User: The target is a bacterial uracil-DNA glycosylase-like domain-containing protein.

Target sequence: MFSNKVLRFLFNLKLPFALQNGVEVLDAHQRKDVQQACTAFYKKYYNDNSKRHTLIGINPGRFGGGITGIPFTDPIRLEKNCGINNDFQKKQELSSVFIYDMIDAYGGSEAFYKHFYITAMSPLGFIRNGKNLNYYDDKVLLKDIQPFIIDCMQQQIDFGLKTDVCFCIGEGENLKYLQKLNNEHKWFNRIETLPHPRFVMQYRLKRKEEFIESYISKLKSVV

Starting minibinder: MEYTIDENNPDETVMDQLYALYQRLRAEGKMTAEEAIEVVFDLGGKHLDFDPFDEFVEKYGLKKQ

Predicted complex (target, then binder):
């Protein structure tokens, strides 16, 4: 079952070393309440053997995946859009709002997750000085975790993901790094791009529906 | 007319090129600030994820939408 492969992967995520330069890891999957929420989520949508295309974000944020352990899924979306009750602190993540508005327009969570698996270049998130830190924001961090990034991508592909195309979320640094690693490891035949949800919500909010339509057009082209 | 960024430019960052474009659009009298910002944000979003773009916006006093 695809769900069991994902859950095993998530519950064994860890870095075997301390990070440098004041960087702390968002290690949500070690908490029992997060494990229960992840089990409910992946059993609901991924309890089959279907092969899926992959959306690849940057890393979990402290208000979404950093709380729930589920990519682009804050506690509010987890309850409202996925129907999974939880006692997490109800933080809202702008990226989660955009992604679930897009998922609703696609046809709902069941229809979307039947065909798509969401992950990130780093399945563990990072903070420094109380703020989100992207894996590429600190060169020492990136160098230290590159073997972890590579190992995590390979493990997830081995779940049985489709490799003809993936969808990179973010057209800047995340895309450049994914392209670099993909040239070396040949994971995917082609990389399509999607603008990052936080860019849309912070700088293109009045055009949100235009970006949702673009997402759906690209995603449905492979189904 | 399309505007481009050279990510391999050894002398200018993506942020430097975006600000230079903003200044040209404003100085030529072609565009209001709002119009120039739309061009810069459309182009910038294809080269920056969001954190460096947050920094660009703050550095140059541009409005968020």
């Amino acid at each position: 079952m695809f769900s069991n492969k994902v859950l095993r992967f998530l519950f064994n995520l860890k870095l075997p070393f301390a990070l440098q330069n004041g960087v702390e890891v968002l290690d949500a999957h070690q908490r029992k309440d997060v494990q229960q929420a992840c089990t409910a989520f992946y059993k609901k949508y991924y309890n089959d053997n279907s092969k899926r295309h992959t959306l690849i974000g940057i890393n979990p944020g402290r208000f979404g995946g950093g709380i729930t352990g589920i990519p682009f899924t804050d506690p509010i979306r987890l309850e409202k859009n996925c129907g999974i009750n939880n006692d997490f602190q109800k933080k809202q993540e702008l990226s989660s709002v955009f992604i679930y508005d897009m998922i609703d327009a696609y046809g709902g969570s069941e229809a979307f997750y039947k065909h798509f698996y969401i992950t990130a270049m780093s399945p563990l998130g990072f903070i420094r000085n109380g703020k989100n830190l992207n894996y590429y924001d600190d060169k020492v961090l990136l160098k230290d975790i590159q073997p972890f990034i590579i190992d995590c991508m390979q493990q997830q592909i081995d779940f049985g993901l489709k490799t003809d195309v993936c969808f990179c979320i973010g057209e800047g640094e995340n895309l450049k790094y994914l392209q670099k690693l993909n040239n070396e490891h040949k994971w995917f035949n082609r990389i399509e791009t999607l603008p990052h949800p936080r860019f849309v919500m912070q700088y293109r909010l009045k055009r949100k529906e235009e970006f949702i339509e673009s997402y759906i057009s690209k995603l449905k082209s492979v189904v | 007319m399309e505007y481009t960024i050279d990510e391999n430019n050894p002398d200018e960052t993506v942020m430097d090129q975006l600000y230079a474009l903003y200044q040209r659009l404003r100085a030529e009298g072609k565009m209001t600030a709002e119009e120039a910002i739309e061009v810069v944000f459309d182009l910038g979003g294809k080269h920056l994820d969001f954190d460096p773009f947050d920094e660009f916006v703050e550095k140059y006093g541009l409005k968020k939408q």

All structures and mutation effects here are computed predictions, not measurements. What does D16E+P52R do to the starting design?

Reply: Predicted binding is improved, and this candidate becomes the reference for further mutations. In binder helix 3, Pro52 only grazes target Glu173, whereas Arg52 lies against it and forms salt bridges with both it and target Asp137. Position 16 makes no lasting contact either way, so charge pairing is the likelier cause, though the mutations are not separated.

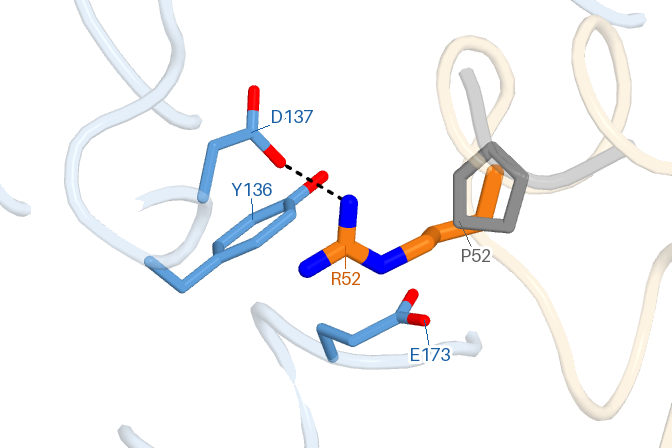
P52R beside target Tyr136, Asp137 and Glu173, with the old side chain gray, the new one orange and target residues blue. The close-ups each come from a single predicted structure, whose polar contacts are dashed; some don't hold up in repeat predictions, and the text doesn't count them.

User: What about F41Q+K64R?

Reply: The pair is predicted to diminish binding sharply and is dropped. In the reference, Phe41 in binder helix 2 rests against target Tyr203 and Arg204, and binder loop residue Lys64 sits near that arginine. The candidate cannot be placed reliably, so lost aromatic packing is only a possible explanation.

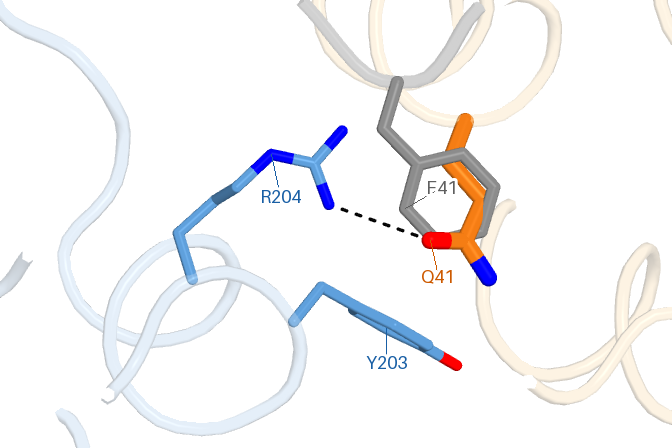
F41Q with target Tyr203 and Arg204.

User: And D54Y?

Reply: It is computed to be very unfavorable, so the reference stands. Asp54 in binder helix 3 hydrogen-bonds to target Gln202 and Tyr203. A bulky ring may not fit that polar site, but there is no dependable structure to check.

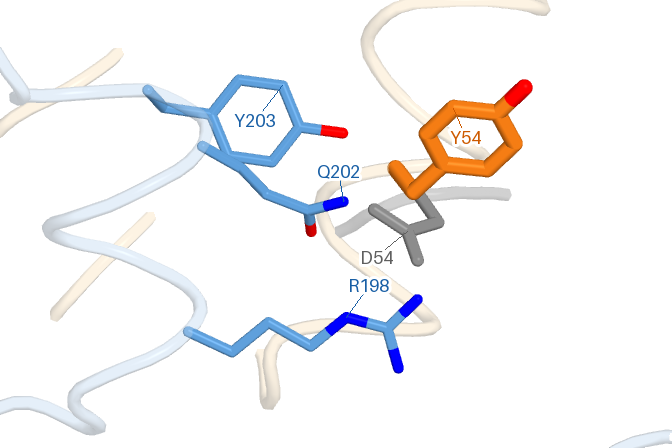
D54Y with target Arg198, Gln202 and Tyr203.

User: How does D42G+K64P fare?

Reply: Predicted binding is essentially unchanged, and neither mutation is kept. Gly42 in binder helix 2 gives up salt bridges to target Arg204 and Arg207. Binder Pro64 removes a positive charge near target Arg204 and leans on Tyr203, so loss and gain may cancel.

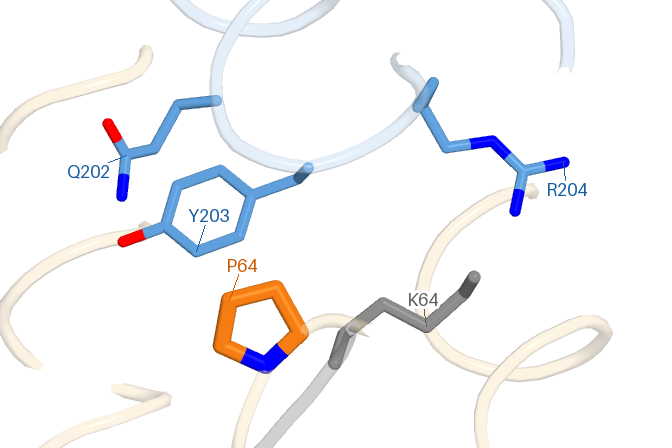
K64P with target Gln202, Tyr203 and Arg204.

User: What does R52I do?

Reply: Predicted binding is greatly reduced, so the binder keeps Arg52. No trustworthy arrangement emerges, but isoleucine cannot form the salt bridges to target Asp137 and Glu173, which suggests this acidic patch favors a positive partner.

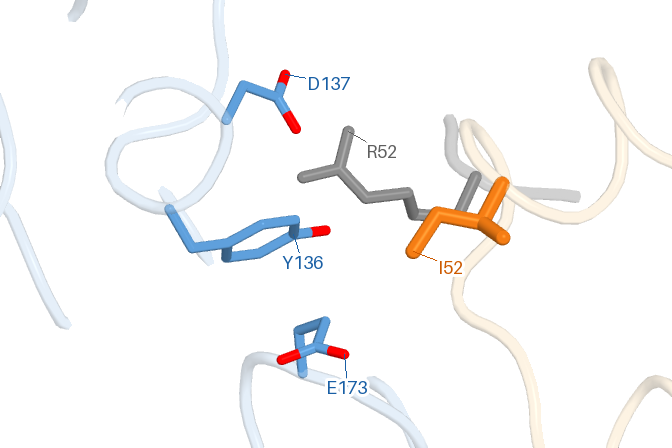
R52I with target Tyr136, Asp137 and Glu173.

User: And G45P?

Reply: It is predicted to boost binding and joins the reference. Gly45 in binder helix 2 only brushes target Glu171 and Phe199, while proline sets its nonpolar ring against Phe199. The binder also shifts and rearranges its salt bridges, so that packing may be only part of the reason.

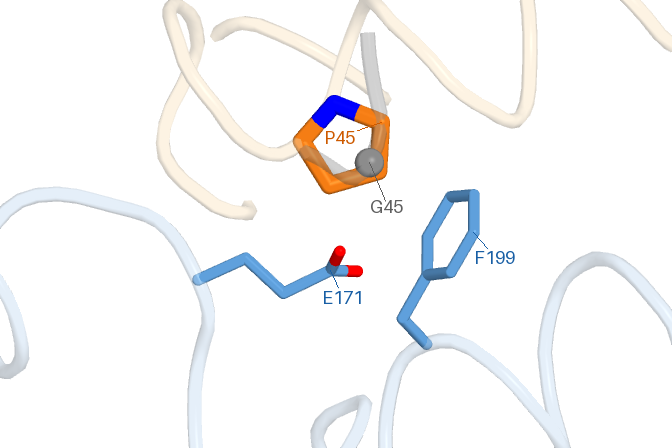
G45P with target Glu171 and Phe199.

User: What happens with D54T?

Reply: Predicted binding falls steeply, and the candidate is set aside. Binder Asp54 touches and hydrogen-bonds to target Tyr203 in the reference. Neutral, branched threonine may be a poor substitute for its carboxylate, though the new complex is too uncertain to interpret.

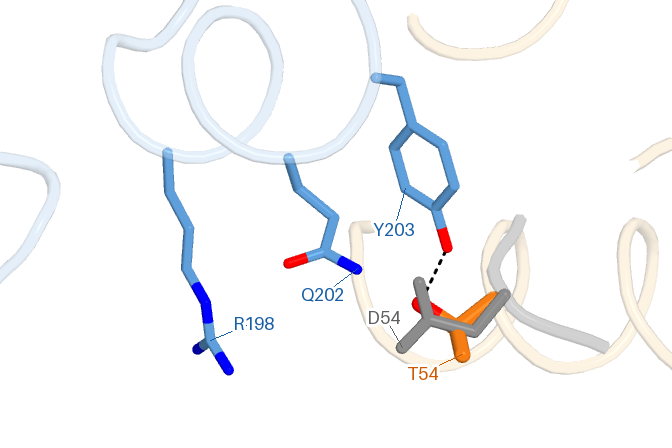
D54T with target Arg198, Gln202 and Tyr203.

User: How about P45G+D54E?

Reply: Together they are computed to be highly unfavorable, and the reference stays. Binder Gly45 loses the packing against target Phe199, the longer binder Glu54 loses the hydrogen bond to target Tyr203, and the binder moves. Both losses plausibly contribute.

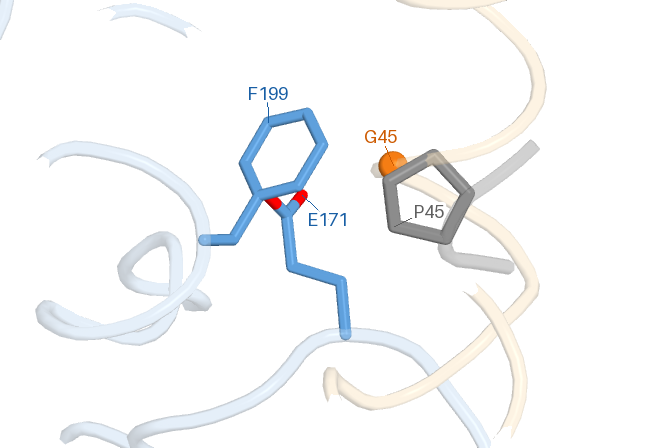
P45G with target Glu171 and Phe199.

User: And F50L?

Reply: This is predicted to diminish binding greatly and is not kept. Phe50 in binder helix 3 nestles against target Ile58, His196 and Arg198, and leucine trades Ile58 for Phe199. Binder Asp49 also loses its hydrogen bond to target Tyr136, so the altered shape may disturb its neighbor.

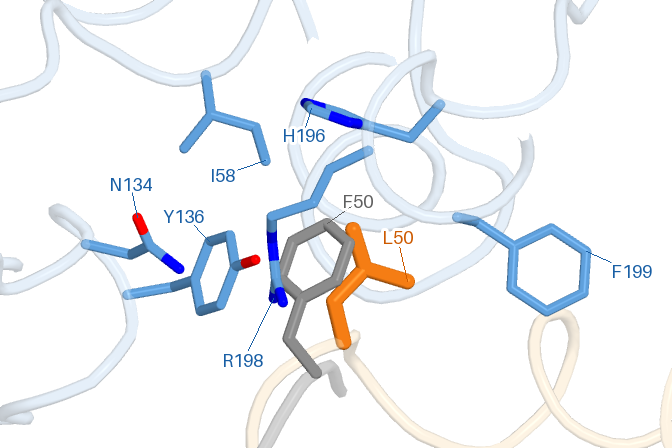
F50L with target Ile58, His196, Arg198 and Phe199.

User: What does E38D give?

Reply: Predicted binding is improved, making this the reference. Glu38 in binder helix 2 pairs with target Arg207. Aspartate forms salt bridges with both target Arg204 and Arg207 and adds a backbone hydrogen bond to Arg204, so the shorter acid seems to fit this basic patch better.

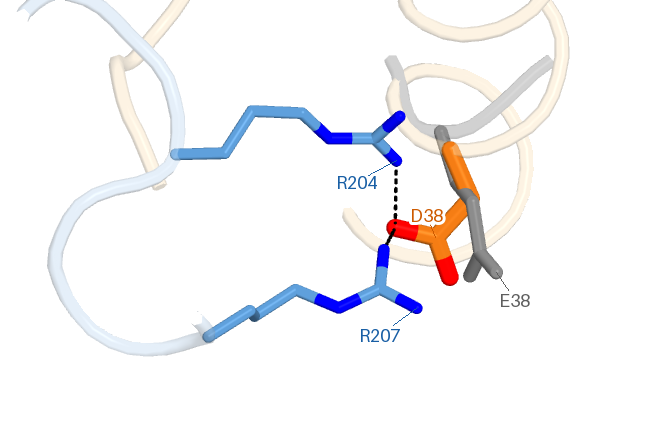
E38D with target Arg204 and Arg207.

User: What about E7S+F50I?

Reply: The pair is computed to be favorable, and both are carried forward. In a binder loop, Ser7 gives up glutamate's salt bridge to target Lys176. Binder Ile50 exchanges target Ile58 for Phe199, as leucine does, but also reaches Tyr203, while binder Asp49 picks up target Ile58 and the Gly172 backbone. Isoleucine's branching may suit the site, but neither mutation is tested alone.

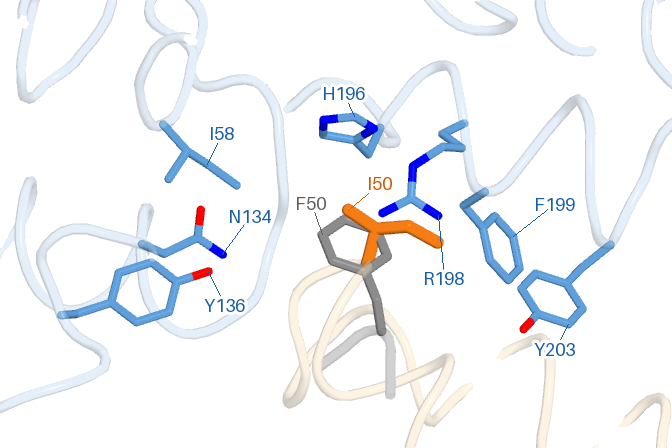
F50I with target Ile58, His196, Arg198, Phe199 and Tyr203.

User: And F41S+K46P?

Reply: Predicted binding is much reduced, so both are discarded. In the reference, binder Phe41 lies against target Tyr203, and binder Lys46 skims target Glu171 and Gly172. Serine may forfeit the packing and proline may distort helix 2, but the candidate's placement is too uncertain to tell.

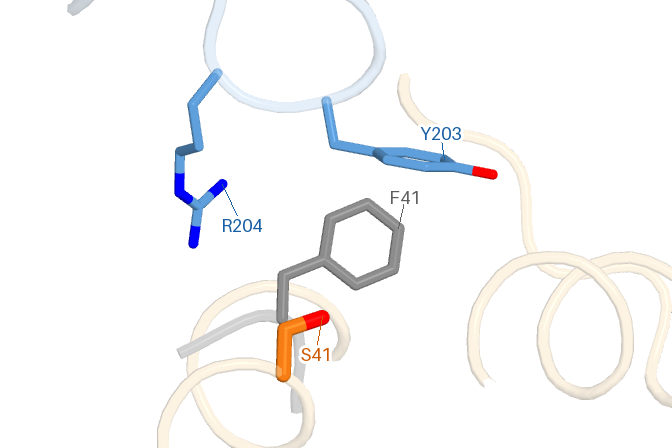
F41S overlaid on the reference pose, with target Tyr203 and Arg204.

User: How does D49N+D51Q do?

Reply: It is predicted to diminish binding severely, and the reference holds. Binder loop residue Asp49 hydrogen-bonds to target Tyr136 and the backbone of Gly172, Glu173 and Asn174. Asp51 in binder helix 3 engages target Asn134 and Arg198. The neutral amides lose all of these, suggesting that a carboxylate matters at one or both positions.

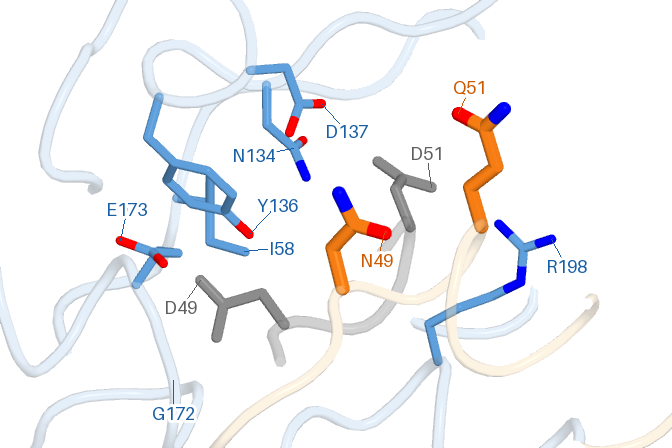
D49N+D51Q with target Asn134, Tyr136, Gly172, Glu173 and Arg198.

User: What about I50F+D51N?

Reply: Predicted binding is reduced, so neither is adopted. Binder Phe50 regains target Ile58 but leaves Phe199 and Tyr203. Binder Asn51 loses the hydrogen bond to target Asn134 and, being uncharged, the salt bridge to Arg198. Either mutation could be responsible.

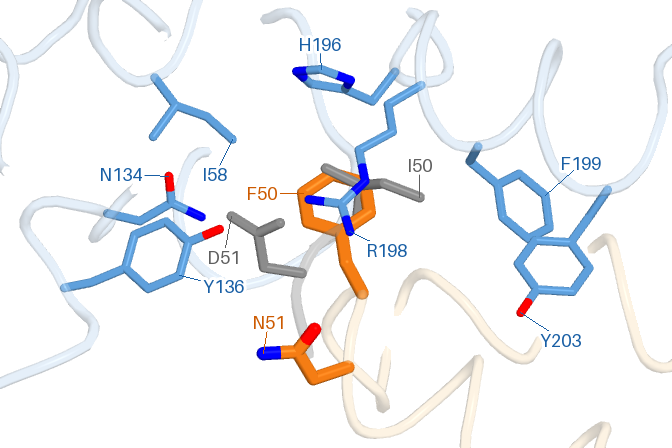
I50F+D51N with target Ile58, Asn134, Arg198, Phe199 and Tyr203.

User: And K46D+D49E?

Reply: This candidate is computed to be strongly unfavorable and is dropped. Binder Asp46 puts a negative charge beside target Glu171. Binder Glu49 still grips the target backbone but loses the hydrogen bond to Tyr136, and binder Asp51 loses its salt bridge to target Arg198. Repulsion, the extra length or both may be at work.

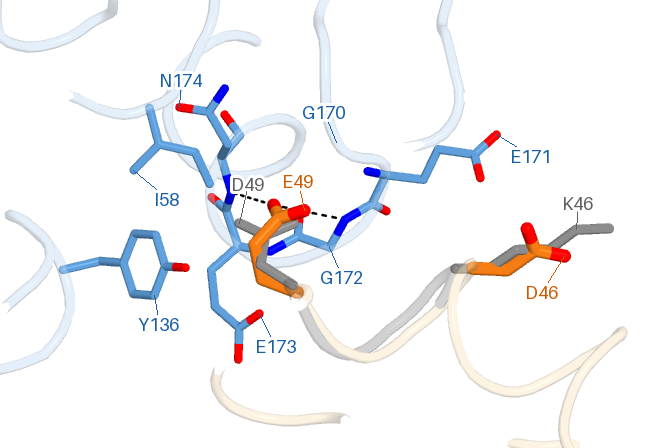
K46D+D49E with target Tyr136, Glu171, Gly172, Glu173 and Asn174.

User: What does D54M do?

Reply: Predicted binding drops far below the reference, so the binder retains Asp54. Methionine lies against target Arg198, Gln202 and Tyr203, where aspartate makes a salt bridge and hydrogen bonds. Packing alone apparently cannot replace those polar interactions.

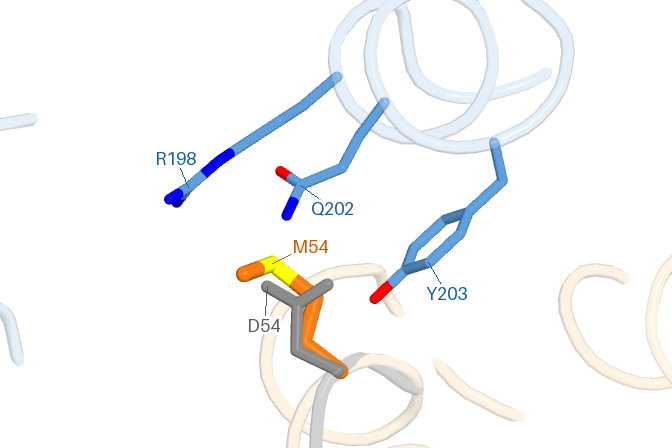
D54M with target Arg198, Gln202 and Tyr203.

User: How about F41Q+D51Y?

Reply: A large loss of binding is predicted, and the reference remains. The mutations remove the binder ring that meets target Tyr203 and the carboxylate that holds target Asn134 and Arg198. Either could matter, and no reliable model of the complex distinguishes them.

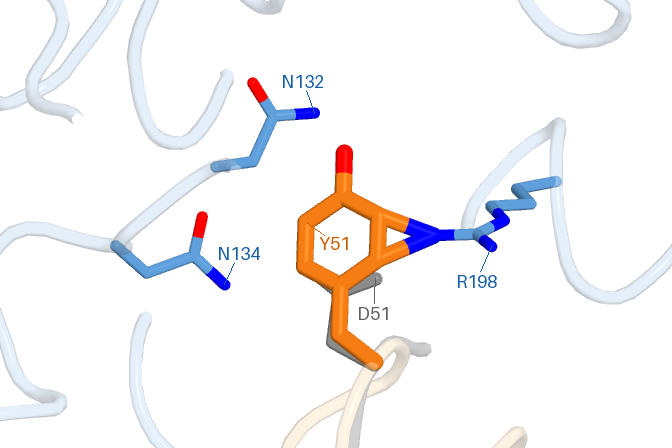
D51Y with target Asn132, Asn134 and Arg198.

User: And E12L?

Reply: Predicted binding is about the same, and the mutation is not kept. Neither glutamate nor leucine at this binder loop position makes lasting contact with the target, which fits the outcome.

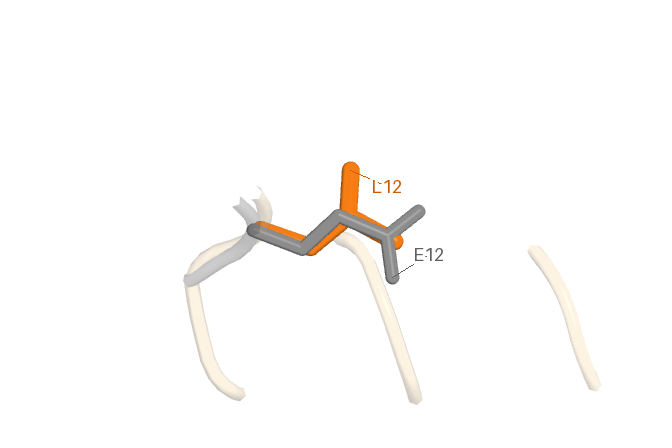
E12L, with no target residue near enough to draw.

User: Which design comes out best overall?

Reply: The one carrying E7S+D16E+E38D+G45P+F50I+P52R. Its predicted binding is greatly improved over the start, and its interface is modelled with confidence.

Final sequence: MEYTIDSNNPDETVMEQLYALYQRLRAEGKMTAEEAIDVVFDLGPKHLDIDRFDEFVEKYGLKKQ

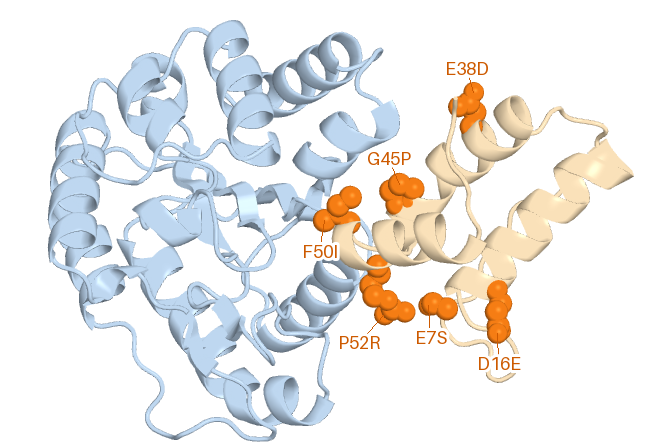
The final complex, with the target pale blue, the binder pale orange and side chains that differ from the start as orange spheres.

User: What does this target want from a binder?

Reply: The predictions favor short acids at the polar sites. Binder Asp49 meets the target backbone from Gly172 to Asn174, where amide groups can suit a carboxylate. Binder Asp51 and Asp54 pair with target Arg198, and binder Asp38 with target Arg204. The case for Asp54 is strongest, since tyrosine, threonine and methionine each sharply reduce predicted binding. Binder Asp42 also forms salt bridges but appears dispensable alongside K64P.

Around target Phe199 and Tyr203, the predictions favor nonpolar side chains: binder Phe41, Pro45 and Ile50, along with the untested Phe53 and Val57. Shape seems to count at position 50, where leucine fares poorly. Arginine is favored over isoleucine at binder position 52, although its salt bridges to target Asp137 and Glu173 are not evident in the final model.

The predictions argue against replacing binder Asp54 or Arg52. Less certainly, because the evidence comes from paired mutations, they also disfavor neutralizing or enlarging binder Asp49 and Asp51, making position 41 polar, and placing an acid or proline at position 46.